# Minibinder designs against a Verrucomicrobiota TetR family regulator

The target is a TetR family transcriptional regulator from Verrucomicrobiota, possibly one domain of it.

Target sequence: MKTRDRILKIALNRTQQTGFRGFSFRDLADEIGVKSAAIHYHFPTKAELGKELAKRYYESDIAYLQAANDRPPKERVDHFLELFSKTLDDGLFCLFASAASDRDVVPAEMNEYAKTFFGDASKWLEKAFRDADPNGMNGKAGLGDEFVALVYGAFLMAHNNADPELFQKLTTSYRASNLPV

Starting binder: DIEREIEDVRDLVRKLKRNSKNPSAARRYMDLLDYIASSDSPEESRRADLESLRKAIELYAFFHDIRLD

Predicted structure:
Amino acid sequence: MKTRDRILKIALNRTQQTGFRGFSFRDLADEIGVKSAAIHYHFPTKAELGKELAKRYYESDIAYLQAANDRPPKERVDHFLELFSKTLDDGLFCLFASAASDRDVVPAEMNEYAKTFFGDASKWLEKAFRDADPNGMNGKAGLGDEFVALVYGAFLMAHNNADPELFQKLTTSYRASNLPV
Amino acid sequence: DIEREIEDVRDLVRKLKRNSKNPSAARRYMDLLDYIASSDSPEESRRADLESLRKAIELYAFFHDIRLD
């Protein structure tokens, strides 16, 4: 395995455990068993590492969502929720939620990827909600934005409480009340 | 040929299941693949979904240190 890829794997895991600010290049070098200069060779700055982490995390999440583009609308919504349930079950935190929380202290490019993902996820969900109500019978717009906000709120609460079941409870109850039939 | 592409991705999911410490994630990728394979959506749409699925599997395996060879 290439050293660059090992750096990215370890950095992603540490970011999801303790946040992007929770490790140094020295920490990465020690875990890999190389000198810090080898880390700097592949990523001259921590900001460049953060940009690549966010890029790869974004690509992974978007590809996961896009694989379900042709599923029934309710299954697309469930598929979005699963993205967070798996992270909670592993005891990890979402990179984009972490970057948003630390907006002023993480590299700007990480925040830009988080903004892009929030927007793309919202549009993807809005399409699912429109497909479930093609005639606009509920009359409500902006459901994608509202649902993304709900999911991140529920995720934050469930993570803080170390309680993945809370995430299911909060999102299932809201979905039953607000999902088009 | 989309049938060959579907089988190529099925082989990836089988490798993911075989080489993962927790194979439950592979079930979700298999469910997505089975839906794409049986869908009556246009072939172009199914091929796009399949390409997205392959990418999702490869990135997941990368982050979880799972071999797909």

All structures and changes in binding described here are computed, not measured.

## L32W and K55I

Binder Leu32, in helix 2, packs against target Ala67, Ala68 and His79, while Lys55, in helix 3, rests on target Ala63. Predicted binding is about unchanged, so the starting design remains the incumbent. The binder adopts a different pose, however, with Trp32 on target Tyr174 and Ser177, and Ile55 on target Gly153 and Met157. The tie therefore does not show that the original site tolerates these swaps.

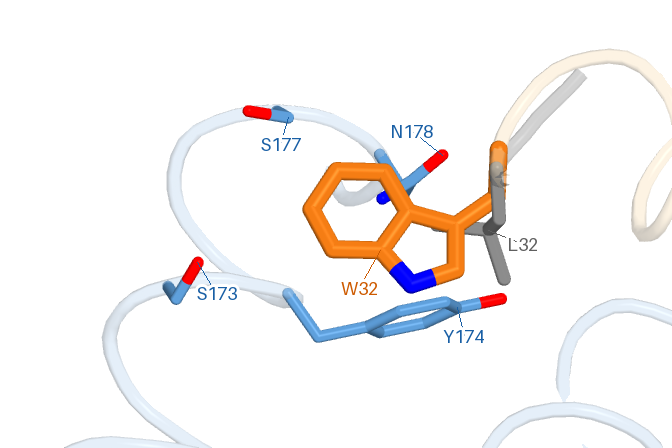
L32W near target Tyr174 and Ser177, with the old binder laid onto the new pose, the old side chain gray, the new one orange and target residues blue. Throughout, dashed lines are the polar contacts of just the one model drawn; some don't hold up in repeat predictions, and the text doesn't count them.

## S38G, D49G and F63R

Binder Ser38 has no steady target contact, Asp49 sits against the like-charged target Asp70, and Phe63 packs on target Leu12 and Arg56. Computed binding goes down, and no reliable pose emerges. Glycines may loosen the helices, and arginine may suit Leu12 poorly, but the effects cannot be separated.

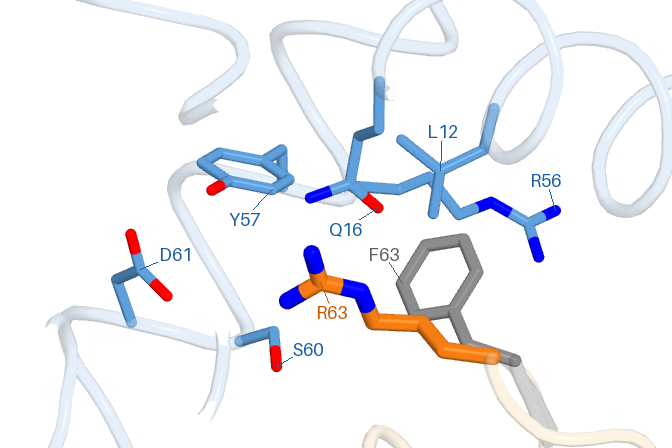
F63R overlaid on the earlier pose, near target Leu12, Arg56 and Tyr57.

## Y35Q and F62K

The binder's Tyr35 lies on the target's Asp70–Arg71–Pro72 loop and hydrogen-bonds to the Asp70 backbone. Its Phe62 packs on target Asp5 and Lys9, with a backbone hydrogen bond to the latter. The pair is predicted to weaken binding. The binder's placement becomes uncertain, perhaps because two broad aromatic surfaces give way to flexible polar chains.

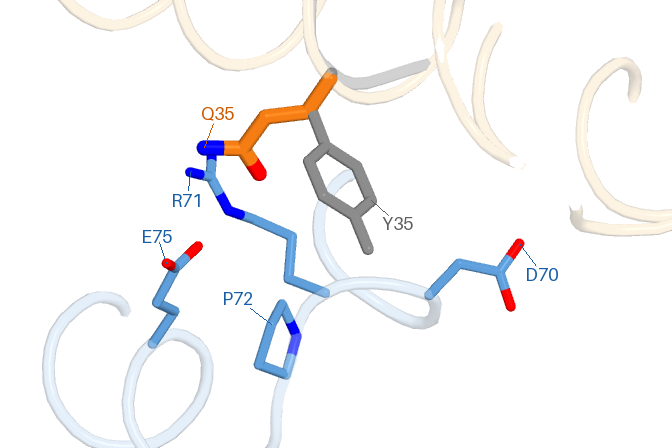
Y35Q overlaid on the earlier pose, beside target Asp70, Arg71 and Pro72.

## F62R

This design changes only binder Phe62, the ring against target Asp5 and Lys9. The result is a predicted loss, with no dependable pose. Although arginine could pair with Asp5, it also brings positive charge toward Lys9, and the site seems to prefer a ring.

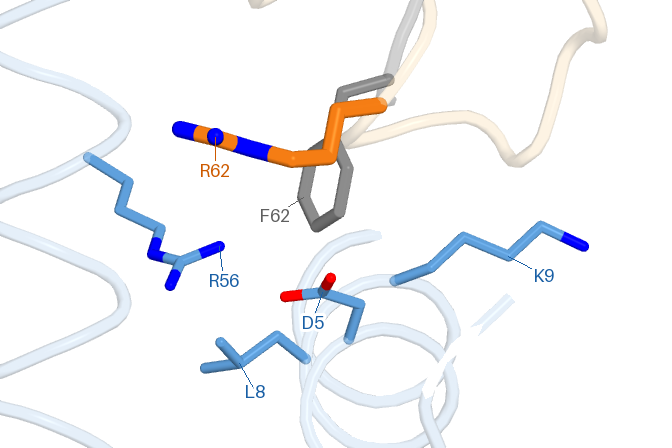
F62R with target Asp5, Leu8, Lys9 and Arg56.

## K17A, Y35F and S41A

Binder Lys17, in helix 1, has no steady target contact. Tyr35 covers the target's Asp70 loop, and Ser41, in a binder loop, only grazes Asp70. Together the swaps bring a large predicted gain, and this design becomes the incumbent.

Phe35 keeps the loop packing without the hydrogen bond, Ala41 settles against target Asp70, and Ala17 still makes no steady contact. Binder Tyr60 also picks up target Lys86. A closer fit around the loop may help, though no single swap can be credited.

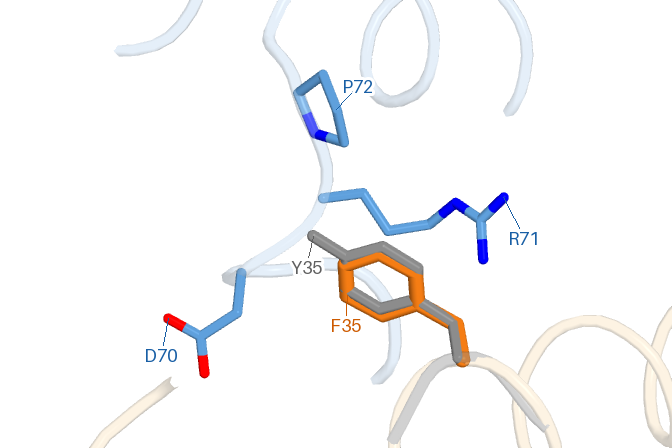
Y35F against target Asp70, Arg71 and Pro72.

## D49L, L59V and F63A

Along binder helix 3, Asp49 meets target Asp70, Leu59 meets target Glu59 and Ser60, and Phe63 meets target Leu12 and Arg56. Computed binding drops sharply, leaving no trustworthy pose. Stripping the Phe63 ring is a plausible cause, and any relief from removing the acid does not compensate.

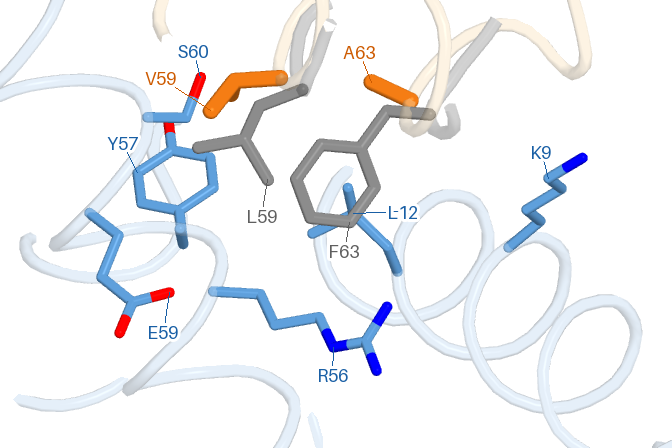
L59V and F63A overlaid on the earlier pose, near target Leu12, Arg56, Glu59 and Ser60.

## F35Y, S45T and D49R

All three binder positions touch target Asp70: Phe35 and Asp49 pack on it, and Ser45 hydrogen-bonds to it. This combination is predicted to diminish binding greatly. Arginine looks like a natural partner for Asp70, yet no convincing pose forms. Added bulk at 45 and 49 may crowd the loop.

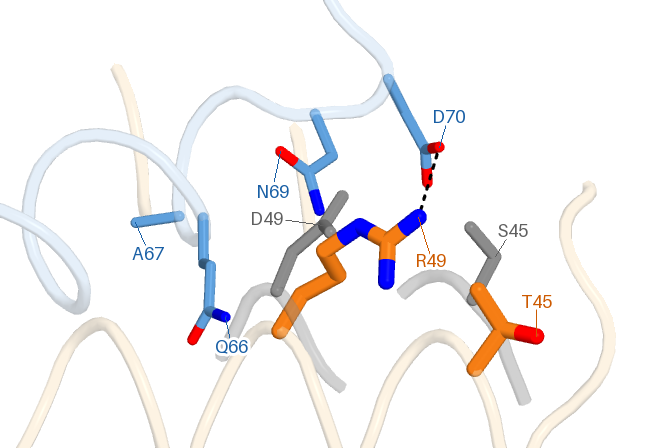
D49R and S45T near target Gln66, Ala67, Asn69 and Asp70.

## N22D and F62W

Asn22, in a binder loop, has no steady partner, while Phe62 in the incumbent packs on target Asp5, Leu8 and Lys9. The swaps are predicted to strengthen binding, and both are carried forward.

Asp22 forms a salt bridge with target Lys86, which binder Tyr60 no longer touches. Trp62 packs on target Leu8, Lys9 and Arg56 and hydrogen-bonds to Lys9 through the backbone. The charge pair, the larger ring lying along those long side chains, or both could be responsible.

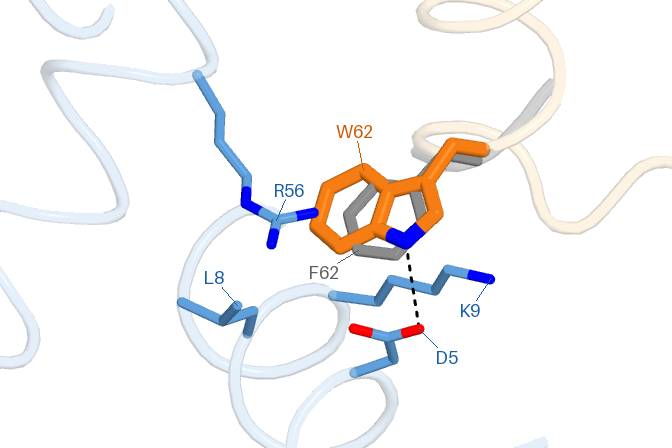
F62W among target Asp5, Leu8, Lys9 and Arg56.

## R28W, I36R and F63I

In the binder, Arg28 packs on target Glu82, Ile36 brushes target Ala67, and Phe63 contacts target Leu12, Tyr57 and Ser60. A large predicted loss follows, and the pose is unresolved. The design removes a positive charge near Glu82, adds one by a nonpolar residue and loses a ring, any of which could hurt.

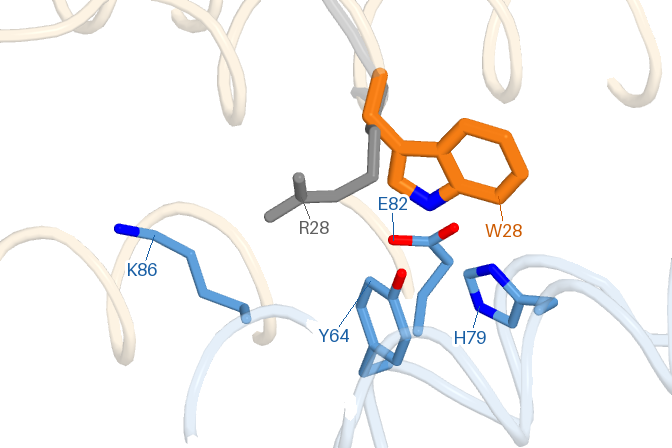
R28W overlaid on the earlier pose, near target Tyr64, His79, Glu82 and Lys86.

## D31A, S45A and D49T

Binder Asp31 has a backbone hydrogen bond with target Arg71. Ser45 hydrogen-bonds to target Asp70, and Asp49 packs beside that same acid. Computed binding goes down.

Thr49 packs on target Ala67 and Asp70 and hydrogen-bonds to the latter, but both new alanines make only glancing contact. Binder Ala41, Ser52 and Ala56 each lose a packing contact too. The interface appears to loosen despite shedding a like-charge pair.

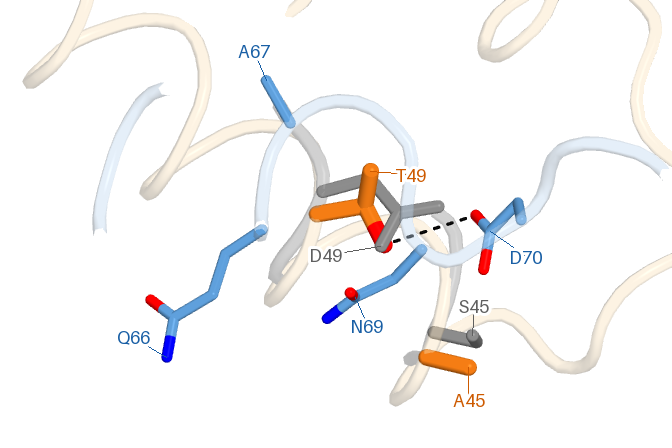
D49T and S45A by target Gln66, Ala67, Asn69 and Asp70.

## L59G

Binder Leu59, in helix 3, packs on target Glu59 and Ser60. Removing its side chain is predicted to boost binding, making this design the incumbent. Gly59 hardly reaches Ser60, and two other contacts disappear: binder Asp31 with target Arg71, and binder Lys55 with target Ala63. These losses do not explain the gain, though leucine may have fitted awkwardly against this polar patch.

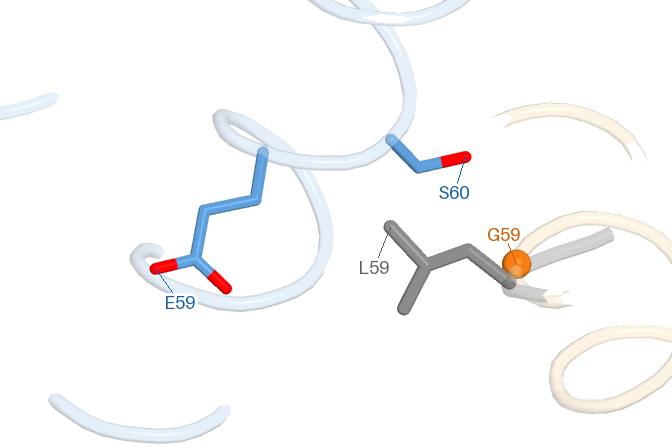
L59G opposite target Glu59 and Ser60.

## R28I

Binder Arg28, in helix 2, packs on target Glu82 and formed a salt bridge with it in the starting design. The swap alone gives a large predicted loss. Ile28 still touches Glu82, while binder Leu32 gains target Arg71 and binder Ala41 loses target Asp70. Packing is apparently not enough here, and arginine's charge or reach probably matters.

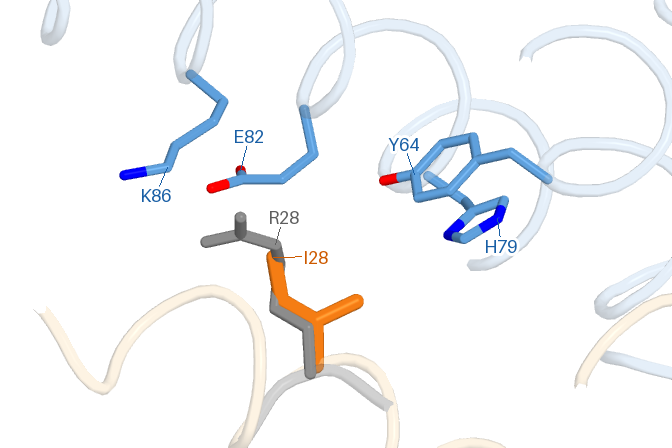
R28I near target Tyr64, His79, Glu82 and Lys86.

## R28I and Y29F

The same swap opposite target Glu82 is paired with removing the hydroxyl of binder Tyr29, which packs on target Tyr64. Computed binding again falls steeply. Both new residues keep those partners, but binder Phe63 loses target Arg56. R28I could account for the drop, so little can be concluded about Y29F.

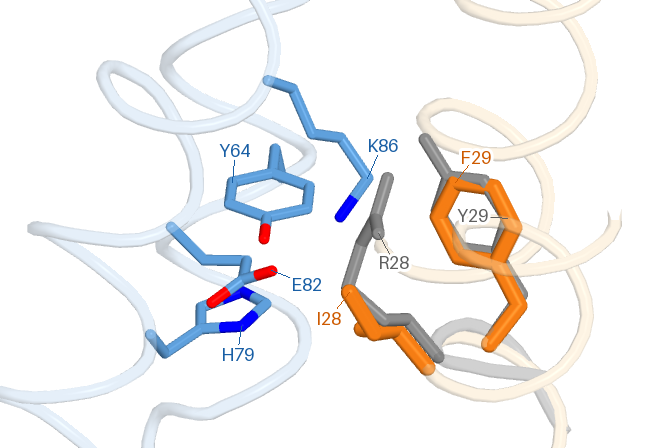
R28I and Y29F with target Tyr64, His79, Glu82 and Lys86.

## D49K and F63K

Binder Asp49 adjoins target Asp70, and Phe63 now nestles among target Leu12, Arg56, Tyr57 and Ser60. The two lysines are predicted to weaken binding greatly.

Both form salt bridges, Lys49 with target Asp70 and Lys63 with target Asp61. Lys63 also makes a backbone hydrogen bond with target Gln16, but keeps only Tyr57 of the ring's packing partners. Binder Asp22, Leu32 and Phe35 lose target Lys86, His79 and Pro72, respectively. The new charge pairs seem a poor trade for those contacts.

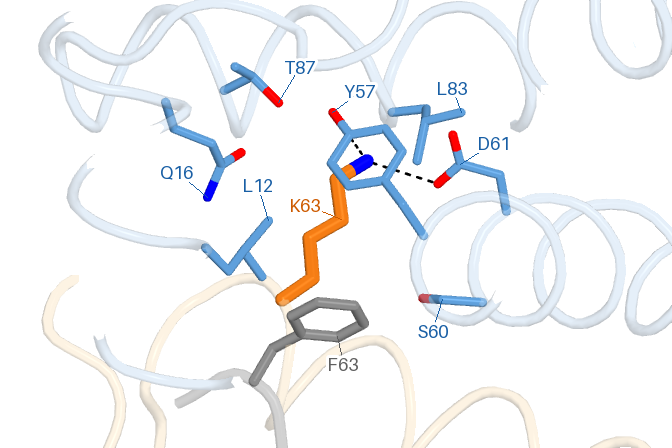
F63K among target Leu12, Gln16, Tyr57, Ser60 and Asp61.

## S24R

Binder Ser24, in helix 2, has no steady target contact. With arginine there, computed binding holds level and the incumbent stays. Arg24 bridges to target Asp89, while binder Arg28 gains target Tyr64 and binder Tyr60 regains target Lys86. The salt bridge may be too exposed to water to add much.

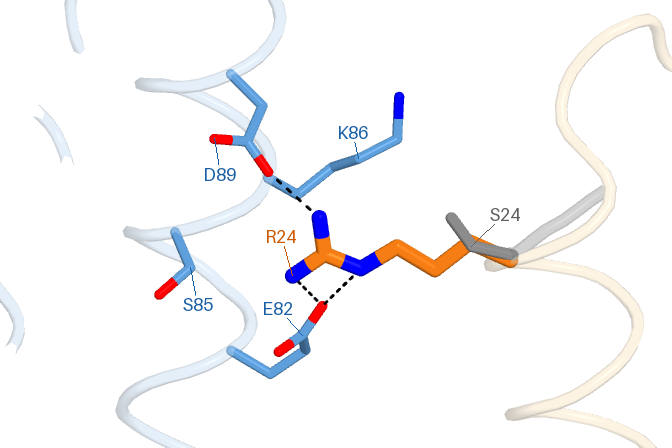
S24R near target Glu82, Ser85, Lys86 and Asp89.

## F35Y

This swap restores the hydroxyl to binder Phe35, which packs on target Asp70, Arg71 and Pro72. Predicted binding barely moves, and the incumbent is kept. Tyr35 retains the packing and recovers the hydrogen bond to the Asp70 backbone, while binder Ser52 loses target Ala63. Either ring appears to serve, suggesting that hydroxyl removal did not by itself drive the earlier gain.

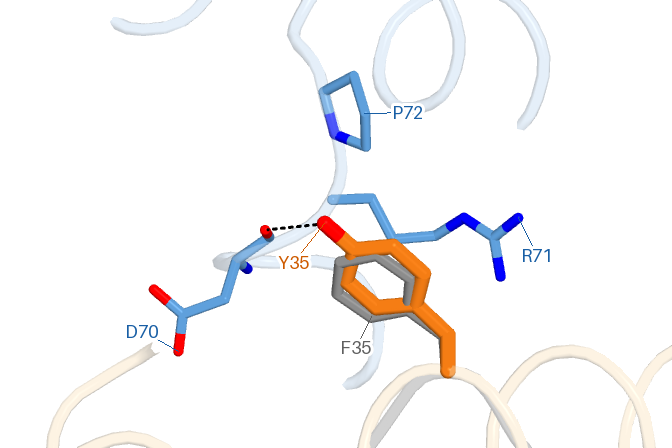
F35Y beside target Asp70, Arg71 and Pro72.

## What the predictions favor

The best design carries K17A, N22D, Y35F, S41A, L59G and F62W. It has a confidently modelled interface and a large predicted gain over the start.

Final binder: DIEREIEDVRDLVRKLARNSKDPSAARRYMDLLDFIASSDAPEESRRADLESLRKAIEGYAWFHDIRLD

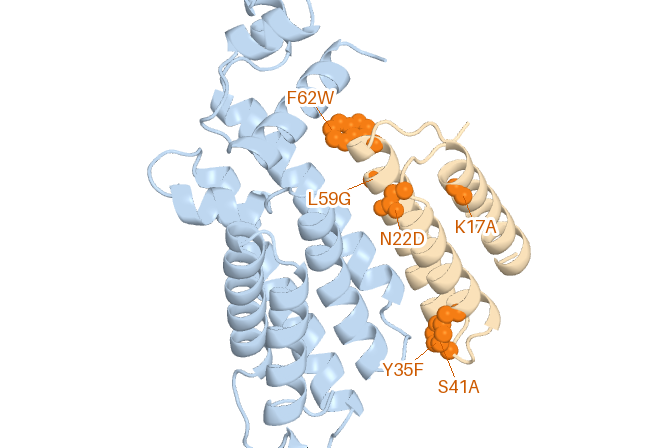
The final complex, with the target pale blue, the binder pale orange and side chains that differ from the start as orange spheres.

The predictions favor aromatic binder residues at both ends of the interface: Phe or Tyr at 35 on the target's Asp70–Pro72 loop, Trp62 against target Leu8, Lys9 and Arg56, and Phe63 against target Leu12 and Tyr57. Between them, binder Tyr29, Leu32, Ser52, Leu53 and Ala56 cover the target's Ala63–Ala68 stretch, though most were never varied.

Single swaps support arginine at binder position 28, facing target Glu82, and glycine over leucine at 59. Binder Asp22, paired with target Lys86, and Ala41, on target Asp70, have support only in combination. Binder Asp65 bridges to target Lys9 but is untested.

The predictions disfavor isoleucine at 28 and positive side chains in place of the rings at 62 and 63. Binder Ser45 and Asp49, beside target Asp70, are best kept for now: every design changing either, or Phe63, shows a predicted loss, although always alongside other swaps. An extra salt bridge is no guarantee of a predicted gain, especially when it comes at the cost of aromatic packing.